Client: The target is a C_GCAxxG_C_C family protein from Eubacteriales.

Target sequence: MVKEVNFEDVKRDVIHAFTNGCMCSESVITIANKHWDLGMGDDIMAIATGFPFGFGDGGNVCGAVAAATMSLGKVFGRVIPGDPSYEKCTSLVRELNDDVIAKFGSALCPDLLEGYEFATPVRKEHCTEIVVTVLESFARIMERECGVHVCW

Starting minibinder sequence: SRAARRRALLALRQQLRDEMAFERRIIATLRRRLVEYRANHRAIGGTSPAAQRADRIVRMTRSDIWFDQRVLAMYQRDLAETLRQLAAL

Predicted complex (target, then binder):
Amino acid sequence: MVKEVNFEDVKRDVIHAFTNGCMCSESVITIANKHWDLGMGDDIMAIATGFPFGFGDGGNVCGAVAAATMSLGKVFGRVIPGDPSYEKCTSLVRELNDDVIAKFGSALCPDLLEGYEFATPVRKEHCTEIVVTVLESFARIMERECGVHVCW
Amino acid sequence: SRAARRRALLALRQQLRDEMAFERRIIATLRRRLVEYRANHRAIGGTSPAAQRADRIVRMTRSDIWFDQRVLAMYQRDLAETLRQLAAL
Repeated sequence: MVKEVNFEDVKRDVIHAFTNGCMCSESVITIANKHWDLGMGDDIMAIATGFPFGFGDGGNVCGAVAAATMSLGKVFGRVIPGDPSYEKCTSLVRELNDDVIAKFGSALCPDLLEGYEFATPVRKEHCTEIVVTVLESFARIMERECGVHVCW
Repeated sequence: SRAARRRALLALRQQLRDEMAFERRIIATLRRRLVEYRANHRAIGGTSPAAQRADRIVRMTRSDIWFDQRVLAMYQRDLAETLRQLAAL
């Protein structure tokens, strides 16, 4: 577990990931894995590929929220069925989800994109803001629960 | 100290130049892909689901080029500011 994370570097990597062709979920999970040294394997990019556009263009949960949920699961999730530690993980996921809803009004991809033309840079910039917000919430949780200092 | 601030600014200048070079390569790649994707869309023709998917890829690629151009412009502004701060030392 790293001692600290520089959030300006996180934000720069979000832009870099989007310009390099990563989508929302792919950006969140790879950046969280890199900056917090979560120890996820080399296939984590592929595991995240199905979530964009509300789960395969299905109009459901934001891919950024989904990838942050997986990242919290890596840290706080249980590996033994029946272990009651799942309750901490699900409550932290709820906190992150609530942060997104408080800022944007919803965690559902179609709601978040209401009023945006999908194939425009303004939509992608808005998705960038959502990804940053999700990583901010993740950073705050990691600082509080794991002692990882965040340089804002 | 002035020396420490100068070293930090020089490092930032180099980082921005590297990011700008990366962005230019991405834009060039996307432009080449756009040519291919437009040709594919024309070859399918019509309004079938396949034609609609091909059209969506073309529109997304054009949008991605514009996004990367806006990112490049941001780095250019940051570089100009970095150079001003270096000159003021």

Consultant: All structures and binding outcomes here are computed predictions, not measurements.

Client: The first mutant changes binder Glu23 to Arg in helix 1 and Met74 to Gln in helix 2. How does it fare?

Consultant: It ranks worse, so the start remains the parent sequence. Glu23 hydrogen bonds to target Thr19, and Met74 rests against target Ile15. The mutant has no reliable placement on the target. Losing either contact could matter, but the two changes cannot be separated.

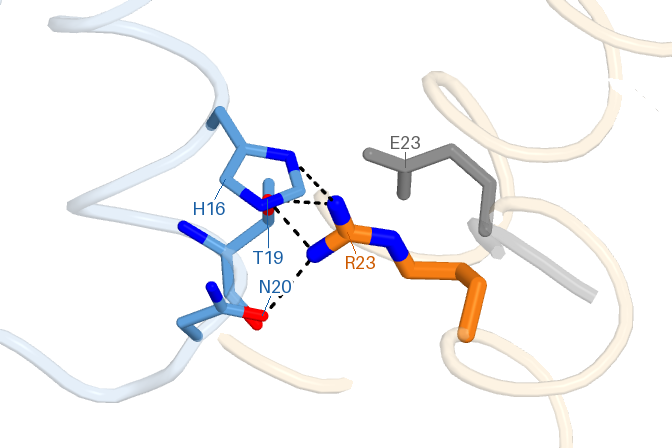
Binder Glu23 to Arg, with the old side chain gray, the new one orange, and target His16, Thr19 and Asn20 blue. Each close-up shows one of several predicted models, with close polar atoms joined by dashes; the discussion ignores those that don't recur across predictions.

Client: What about binder Trp66 to Gln, in helix 2?

Consultant: This ranks better and becomes the parent sequence. Both side chains lie against target Pro121, so the contacts don't explain the gain. Perhaps the bulky indole ring is more than this spot needs.

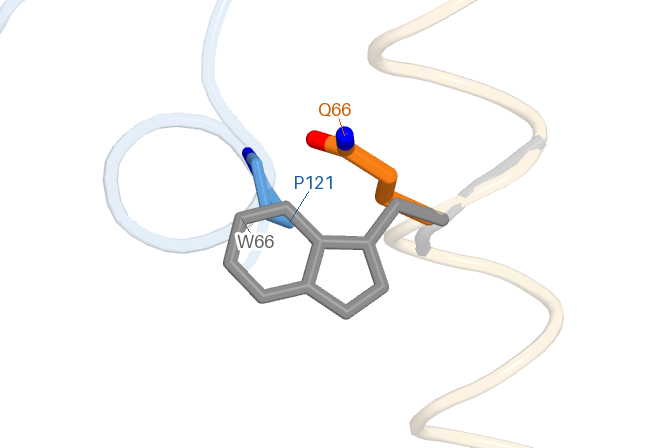
Binder Trp66 to Gln, beside target Pro121.

Client: And binder Asp68 to Gln, on the same helix?

Consultant: It ranks far worse and is dropped. Asp68 sits against target Thr19, whereas with Gln the prediction settles on no dependable complex. The shorter side chain, its negative charge or both may be important.

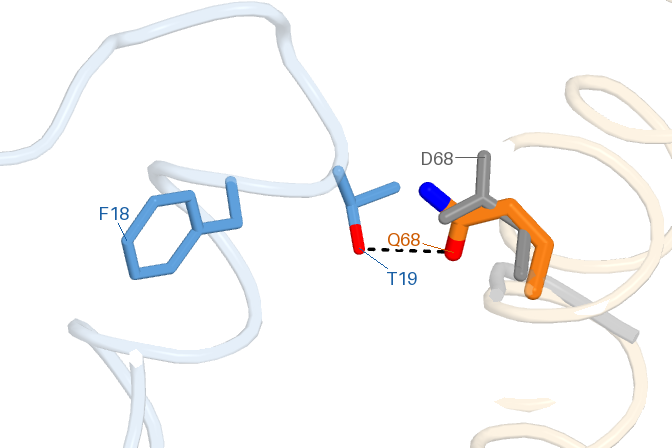
Binder Asp68 to Gln, with target Phe18 and Thr19.

Client: How does binder Phe67 to Asp do, also in helix 2?

Consultant: Far worse than the parent sequence, so Phe stays. Its ring nestles among target Phe18, Pro121, Lys124 and Glu125, and the Asp mutant cannot be placed with confidence. A small carboxylate probably makes a poor substitute for that broad nonpolar surface, and Glu125 may repel it.

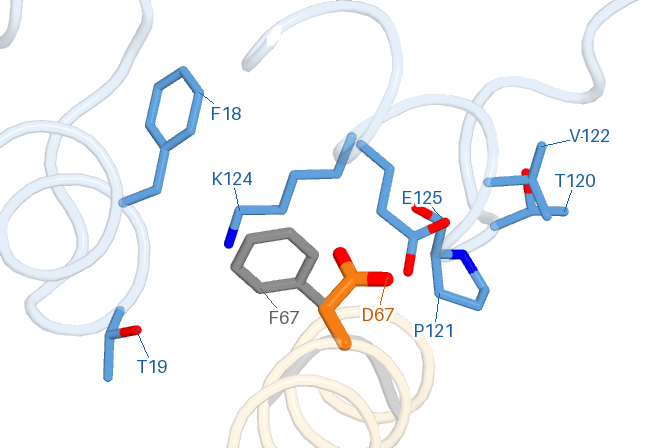
Binder Phe67 to Asp, laid onto the earlier design's pose, among target Phe18, Pro121, Lys124 and Glu125.

Client: What happens with the opposite charge, binder Phe67 to Arg?

Consultant: That ranks worse and is set aside. The binder adopts a different pose. Away from the pocket Phe67 occupies, Arg67 touches target Phe7, Glu8, Lys11 and Trp152, forms a salt bridge with Glu136 and hydrogen bonds to the Trp152 backbone. These contacts belong to another arrangement, so they are no evidence that Arg suits the original pocket.

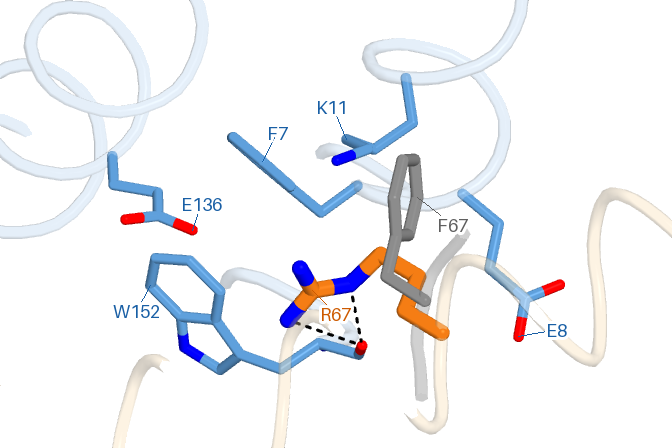
Binder Phe67 to Arg, with the old binder laid onto the new pose, near target Phe7, Glu8, Lys11, Glu136 and Trp152.

Client: Suppose binder helix 2 takes Arg59 to Met, Ser63 to Tyr and Gln66 to Leu together?

Consultant: The mutant ranks far worse, and none is kept. In the parent sequence, Arg59 only grazes target Ala119, Gln66 meets target Pro121, and Ser63 hydrogen bonds to the backbone of target Ala119 and Thr120. No trustworthy pose emerges afterward. Tyr may be too large to sit so close to that loop, though no single change can be blamed.

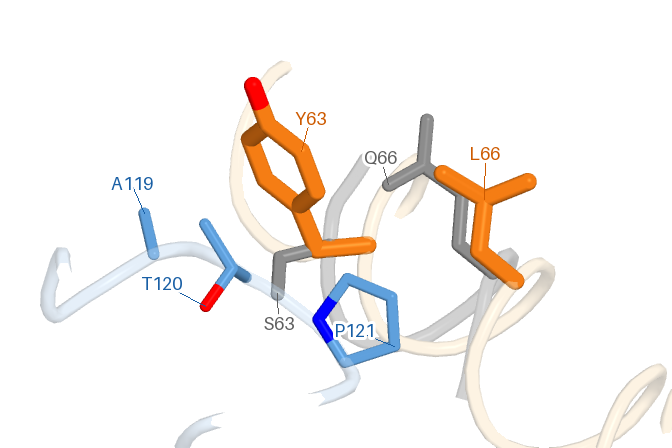
Binder Ser63 to Tyr and Gln66 to Leu, with target Ala119, Thr120 and Pro121.

Client: How about binder Phe67 to Leu?

Consultant: It ranks far worse, leaving the parent sequence as it is. Where Phe fits between target Phe18, Pro121, Lys124 and Glu125, Leu yields no convincing binding arrangement. This suggests that hydrophobicity alone is insufficient and that the flat aromatic shape matters.

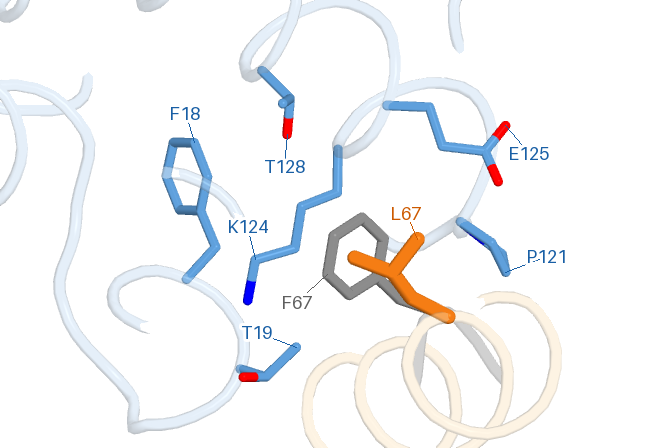
Binder Phe67 to Leu, amid target Phe18, Pro121, Lys124 and Glu125.

Client: In binder helix 1, what comes of Leu12 to Glu with Gln15 to Tyr?

Consultant: The pair ranks better, and both enter the parent sequence. Leu12 has no consistent contact with the target, while Glu12 forms a salt bridge with target Arg12. Binder Tyr15 gives up the hydrogen bond Gln15 makes to that arginine but still lies against it. An acid and an aromatic ring are both natural partners for a guanidinium group, so either or both could account for the gain.

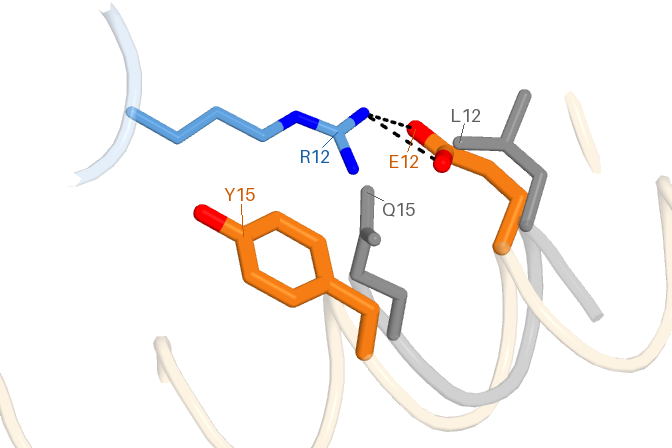
Binder Leu12 to Glu and Gln15 to Tyr, around target Arg12.

Client: Next is binder Tyr15 to His, Phe67 to Gln and Tyr75 to Trp. Where does that land?

Consultant: It ranks far worse, and all three are discarded. Beforehand, Tyr15 leans on target Arg12, Phe67 fills its pocket, and Tyr75 in helix 2 just brushes target Ile15. The mutant's position is too uncertain to assign contacts. Losing the ring at 67 is a plausible cause given the earlier mutants, but the other changes may contribute.

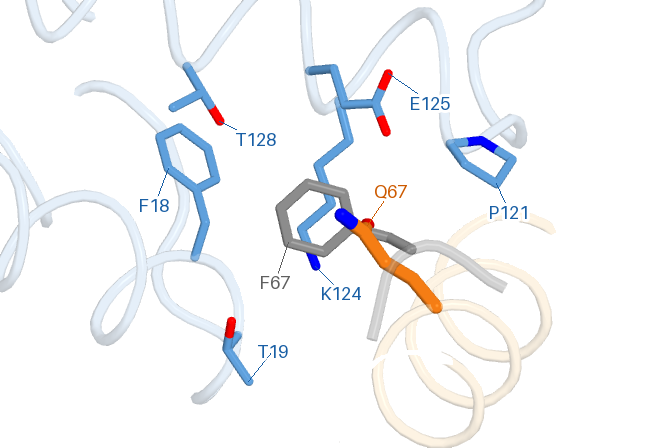
Binder Phe67 to Gln, with target Phe18, Pro121, Lys124 and Glu125.

Client: And binder Gln66 to Ile?

Consultant: The ranking is about the same, so Gln stays. Ile touches target Pro121 just as Gln does. Elsewhere, target Thr19 trades contact with binder Phe22 and Ile26 for contact with binder Phe67 and Val71. Position 66 seems to accept polar and nonpolar side chains alike.

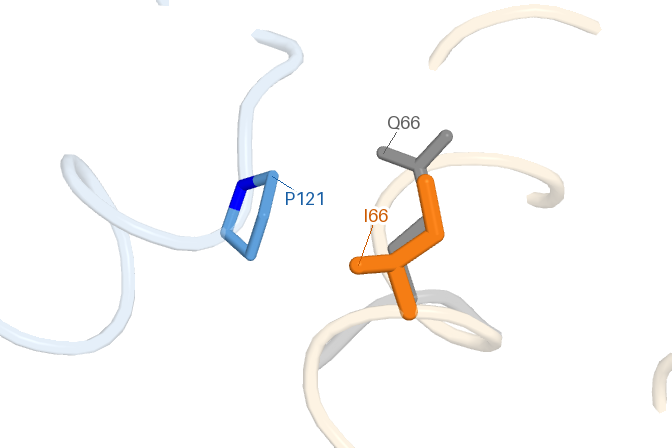
Binder Gln66 to Ile, next to target Pro121.

Client: What does binder Phe67 to Val do?

Consultant: It ranks worse and is not carried forward. Val still reaches target Pro121 and Lys124 but misses Phe18 and Glu125, while binder Phe22 and Ile26 lose touch with target Thr19. Val appears too short to span the pocket. The contacts don't explain why it suffers less than the larger Leu.

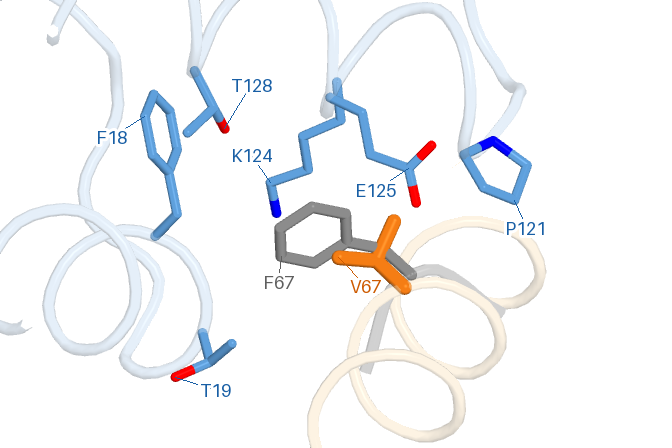
Binder Phe67 to Val, among target Phe18, Thr19, Pro121, Lys124 and Glu125.

Client: How does binder Ile26 to Arg, in helix 1, compare?

Consultant: It ranks better, giving a new parent sequence. Ile simply rests on target Thr19, whereas Arg hydrogen bonds to that residue's backbone and lies along target Asn20. Binder Phe67 and Val71 also gain contact with Thr19. A long hydrogen bond donor probably suits this end of the target helix, where backbone carbonyls tend to be available.

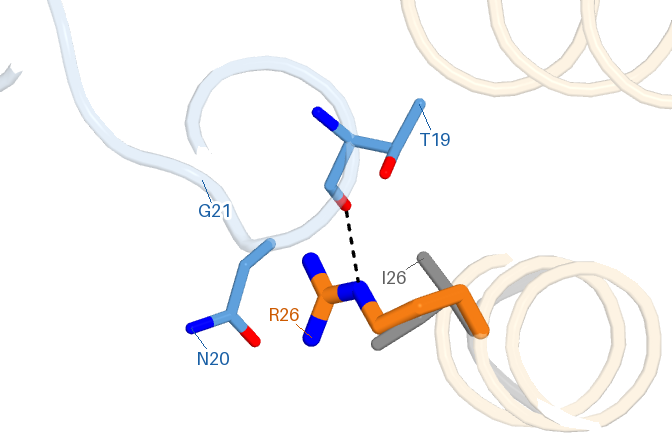
Binder Ile26 to Arg, by target Thr19, Asn20 and Gly21.

Client: What about binder Glu23 to Thr, Gln66 to Ala and Phe67 to Tyr?

Consultant: Together they rank better, and all three join the parent sequence. Tyr67 keeps the ring's contacts with target Phe18, Pro121, Lys124 and Glu125, loses the one with Thr19, and adds a hydrogen bond to Thr128. Ala66 still meets target Pro121. Thr23 lacks Glu's hydrogen bond to target Thr19 and scarcely reaches it; binder Arg26 gains packing there, while Val71 loses it. Keeping the ring and adding a hydroxyl is an attractive explanation, but no mutant isolates it.

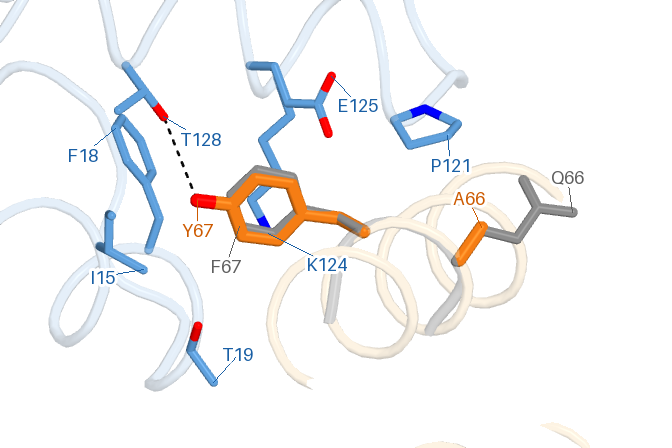
Binder Phe67 to Tyr and Gln66 to Ala, with target Phe18, Pro121, Lys124, Glu125 and Thr128.

Client: And binder Tyr15 to Trp, Arg26 to Lys and Val71 to Ile?

Consultant: This ranks roughly level with the parent sequence, which is retained. Trp15 keeps the contact with target Arg12, and Ile71 in helix 2 keeps the one with target Ile15. Lys26 still lies against target Thr19 and Asn20, but hydrogen bonds to Asn20 instead of the Thr19 backbone. Binder Glu19 also gains packing against target His16. These positions seem to tolerate similar chemistry, although opposing effects could be cancelling.

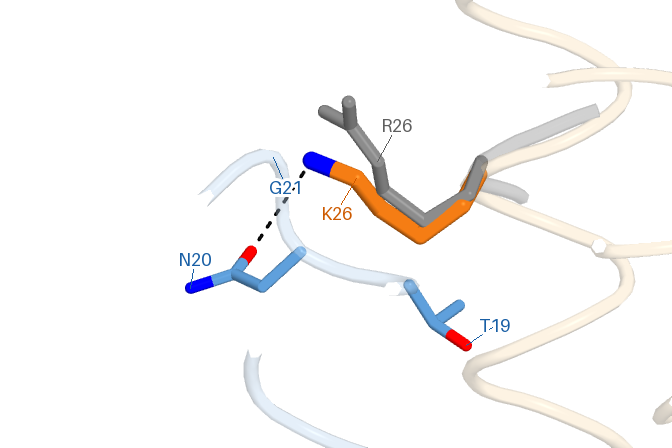
Binder Arg26 to Lys, near target Thr19, Asn20 and Gly21.

Client: How do binder Phe22 to Trp in helix 1, and Arg59 to Val and Arg70 to Lys in helix 2, fare together?

Consultant: They rank worse and are left out. Trp22 keeps Phe's contacts with target His16 and Asn20 but not Thr19. Val59, like Arg, hardly reaches target Ala119. Lys70 preserves the contact with target Pro121 and the salt bridge to Glu125, but no longer packs along that glutamate. Binder Tyr67 loses its hydrogen bond to target Thr128, and Ser63 its packing against target Thr120, though Tyr67 and Val71 gain contact with target Thr19. Several small losses may add up, with no one change clearly responsible.

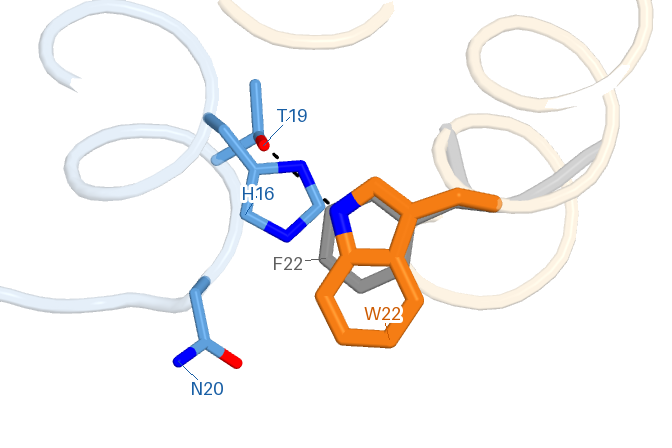
Binder Phe22 to Trp, alongside target His16, Thr19 and Asn20.

Client: What about binder Ser63 to Phe on its own?

Consultant: It ranks far worse, so Ser stays. Phe touches target Ala119, Thr120, Pro121 and Lys124, but cannot make serine's hydrogen bonds to the loop backbone. Binder Met60 also loses target Ala119, and Tyr67 its bond to target Thr128. The ring probably disturbs a close fit, so touching more residues need not help.

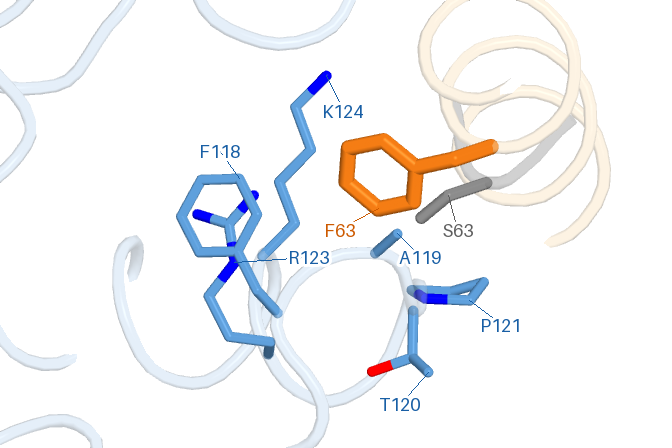
Binder Ser63 to Phe, with target Ala119, Thr120, Pro121 and Lys124.

Client: Which design ranks best overall?

Consultant: The one carrying Leu12 to Glu, Gln15 to Tyr, Glu23 to Thr, Ile26 to Arg, Trp66 to Ala and Phe67 to Tyr. It ranks far better than the start, and its interface is predicted with confidence.

Its sequence is: SRAARRRALLAERQYLRDEMAFTRRRIATLRRRLVEYRANHRAIGGTSPAAQRADRIVRMTRSDIAYDQRVLAMYQRDLAETLRQLAAL

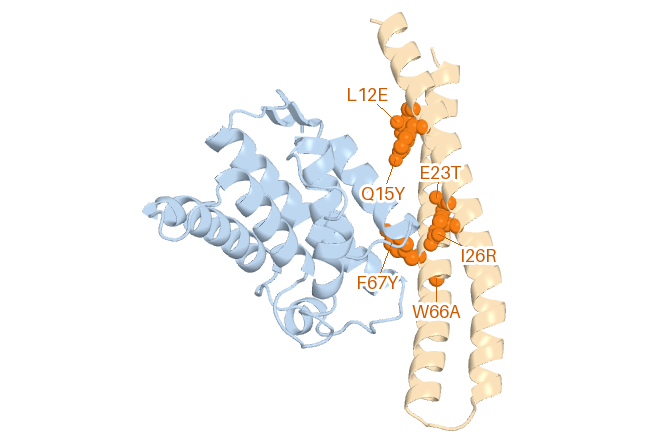
The whole final complex, with the target pale blue, the binder pale orange and side chains that differ from the start as orange spheres.

Client: So what does this target want from a binder?

Consultant: On binder helix 2, the predictions favor an aromatic ring at 67, among target Phe18, Pro121, Lys124 and Glu125, with Tyr also reaching Thr128. They favor a small hydrogen bonding Ser at 63 against the target loop, and Asp over Gln at 68. Around these, the best design has binder Asp64 and Arg70 pairing with target Lys124 and Glu125, binder Met60 covering target Phe118 and Ala119, and binder Val71 meeting target Ile15, though none of those four is varied alone. At 66, Gln, Ile or Ala can serve.

On helix 1, the predictions favor a long donor such as Arg at 26 for target Thr19 and Asn20, and an acid at 12 together with an aromatic at 15 for target Arg12. Binder Phe22 covers target His16, Thr19 and Asn20, while binder Glu19 hydrogen bonds to that histidine. The changes to avoid, by these predictions, are charged or aliphatic replacements for the ring at 67, bulky aromatics at 63, and a return to Trp at 66.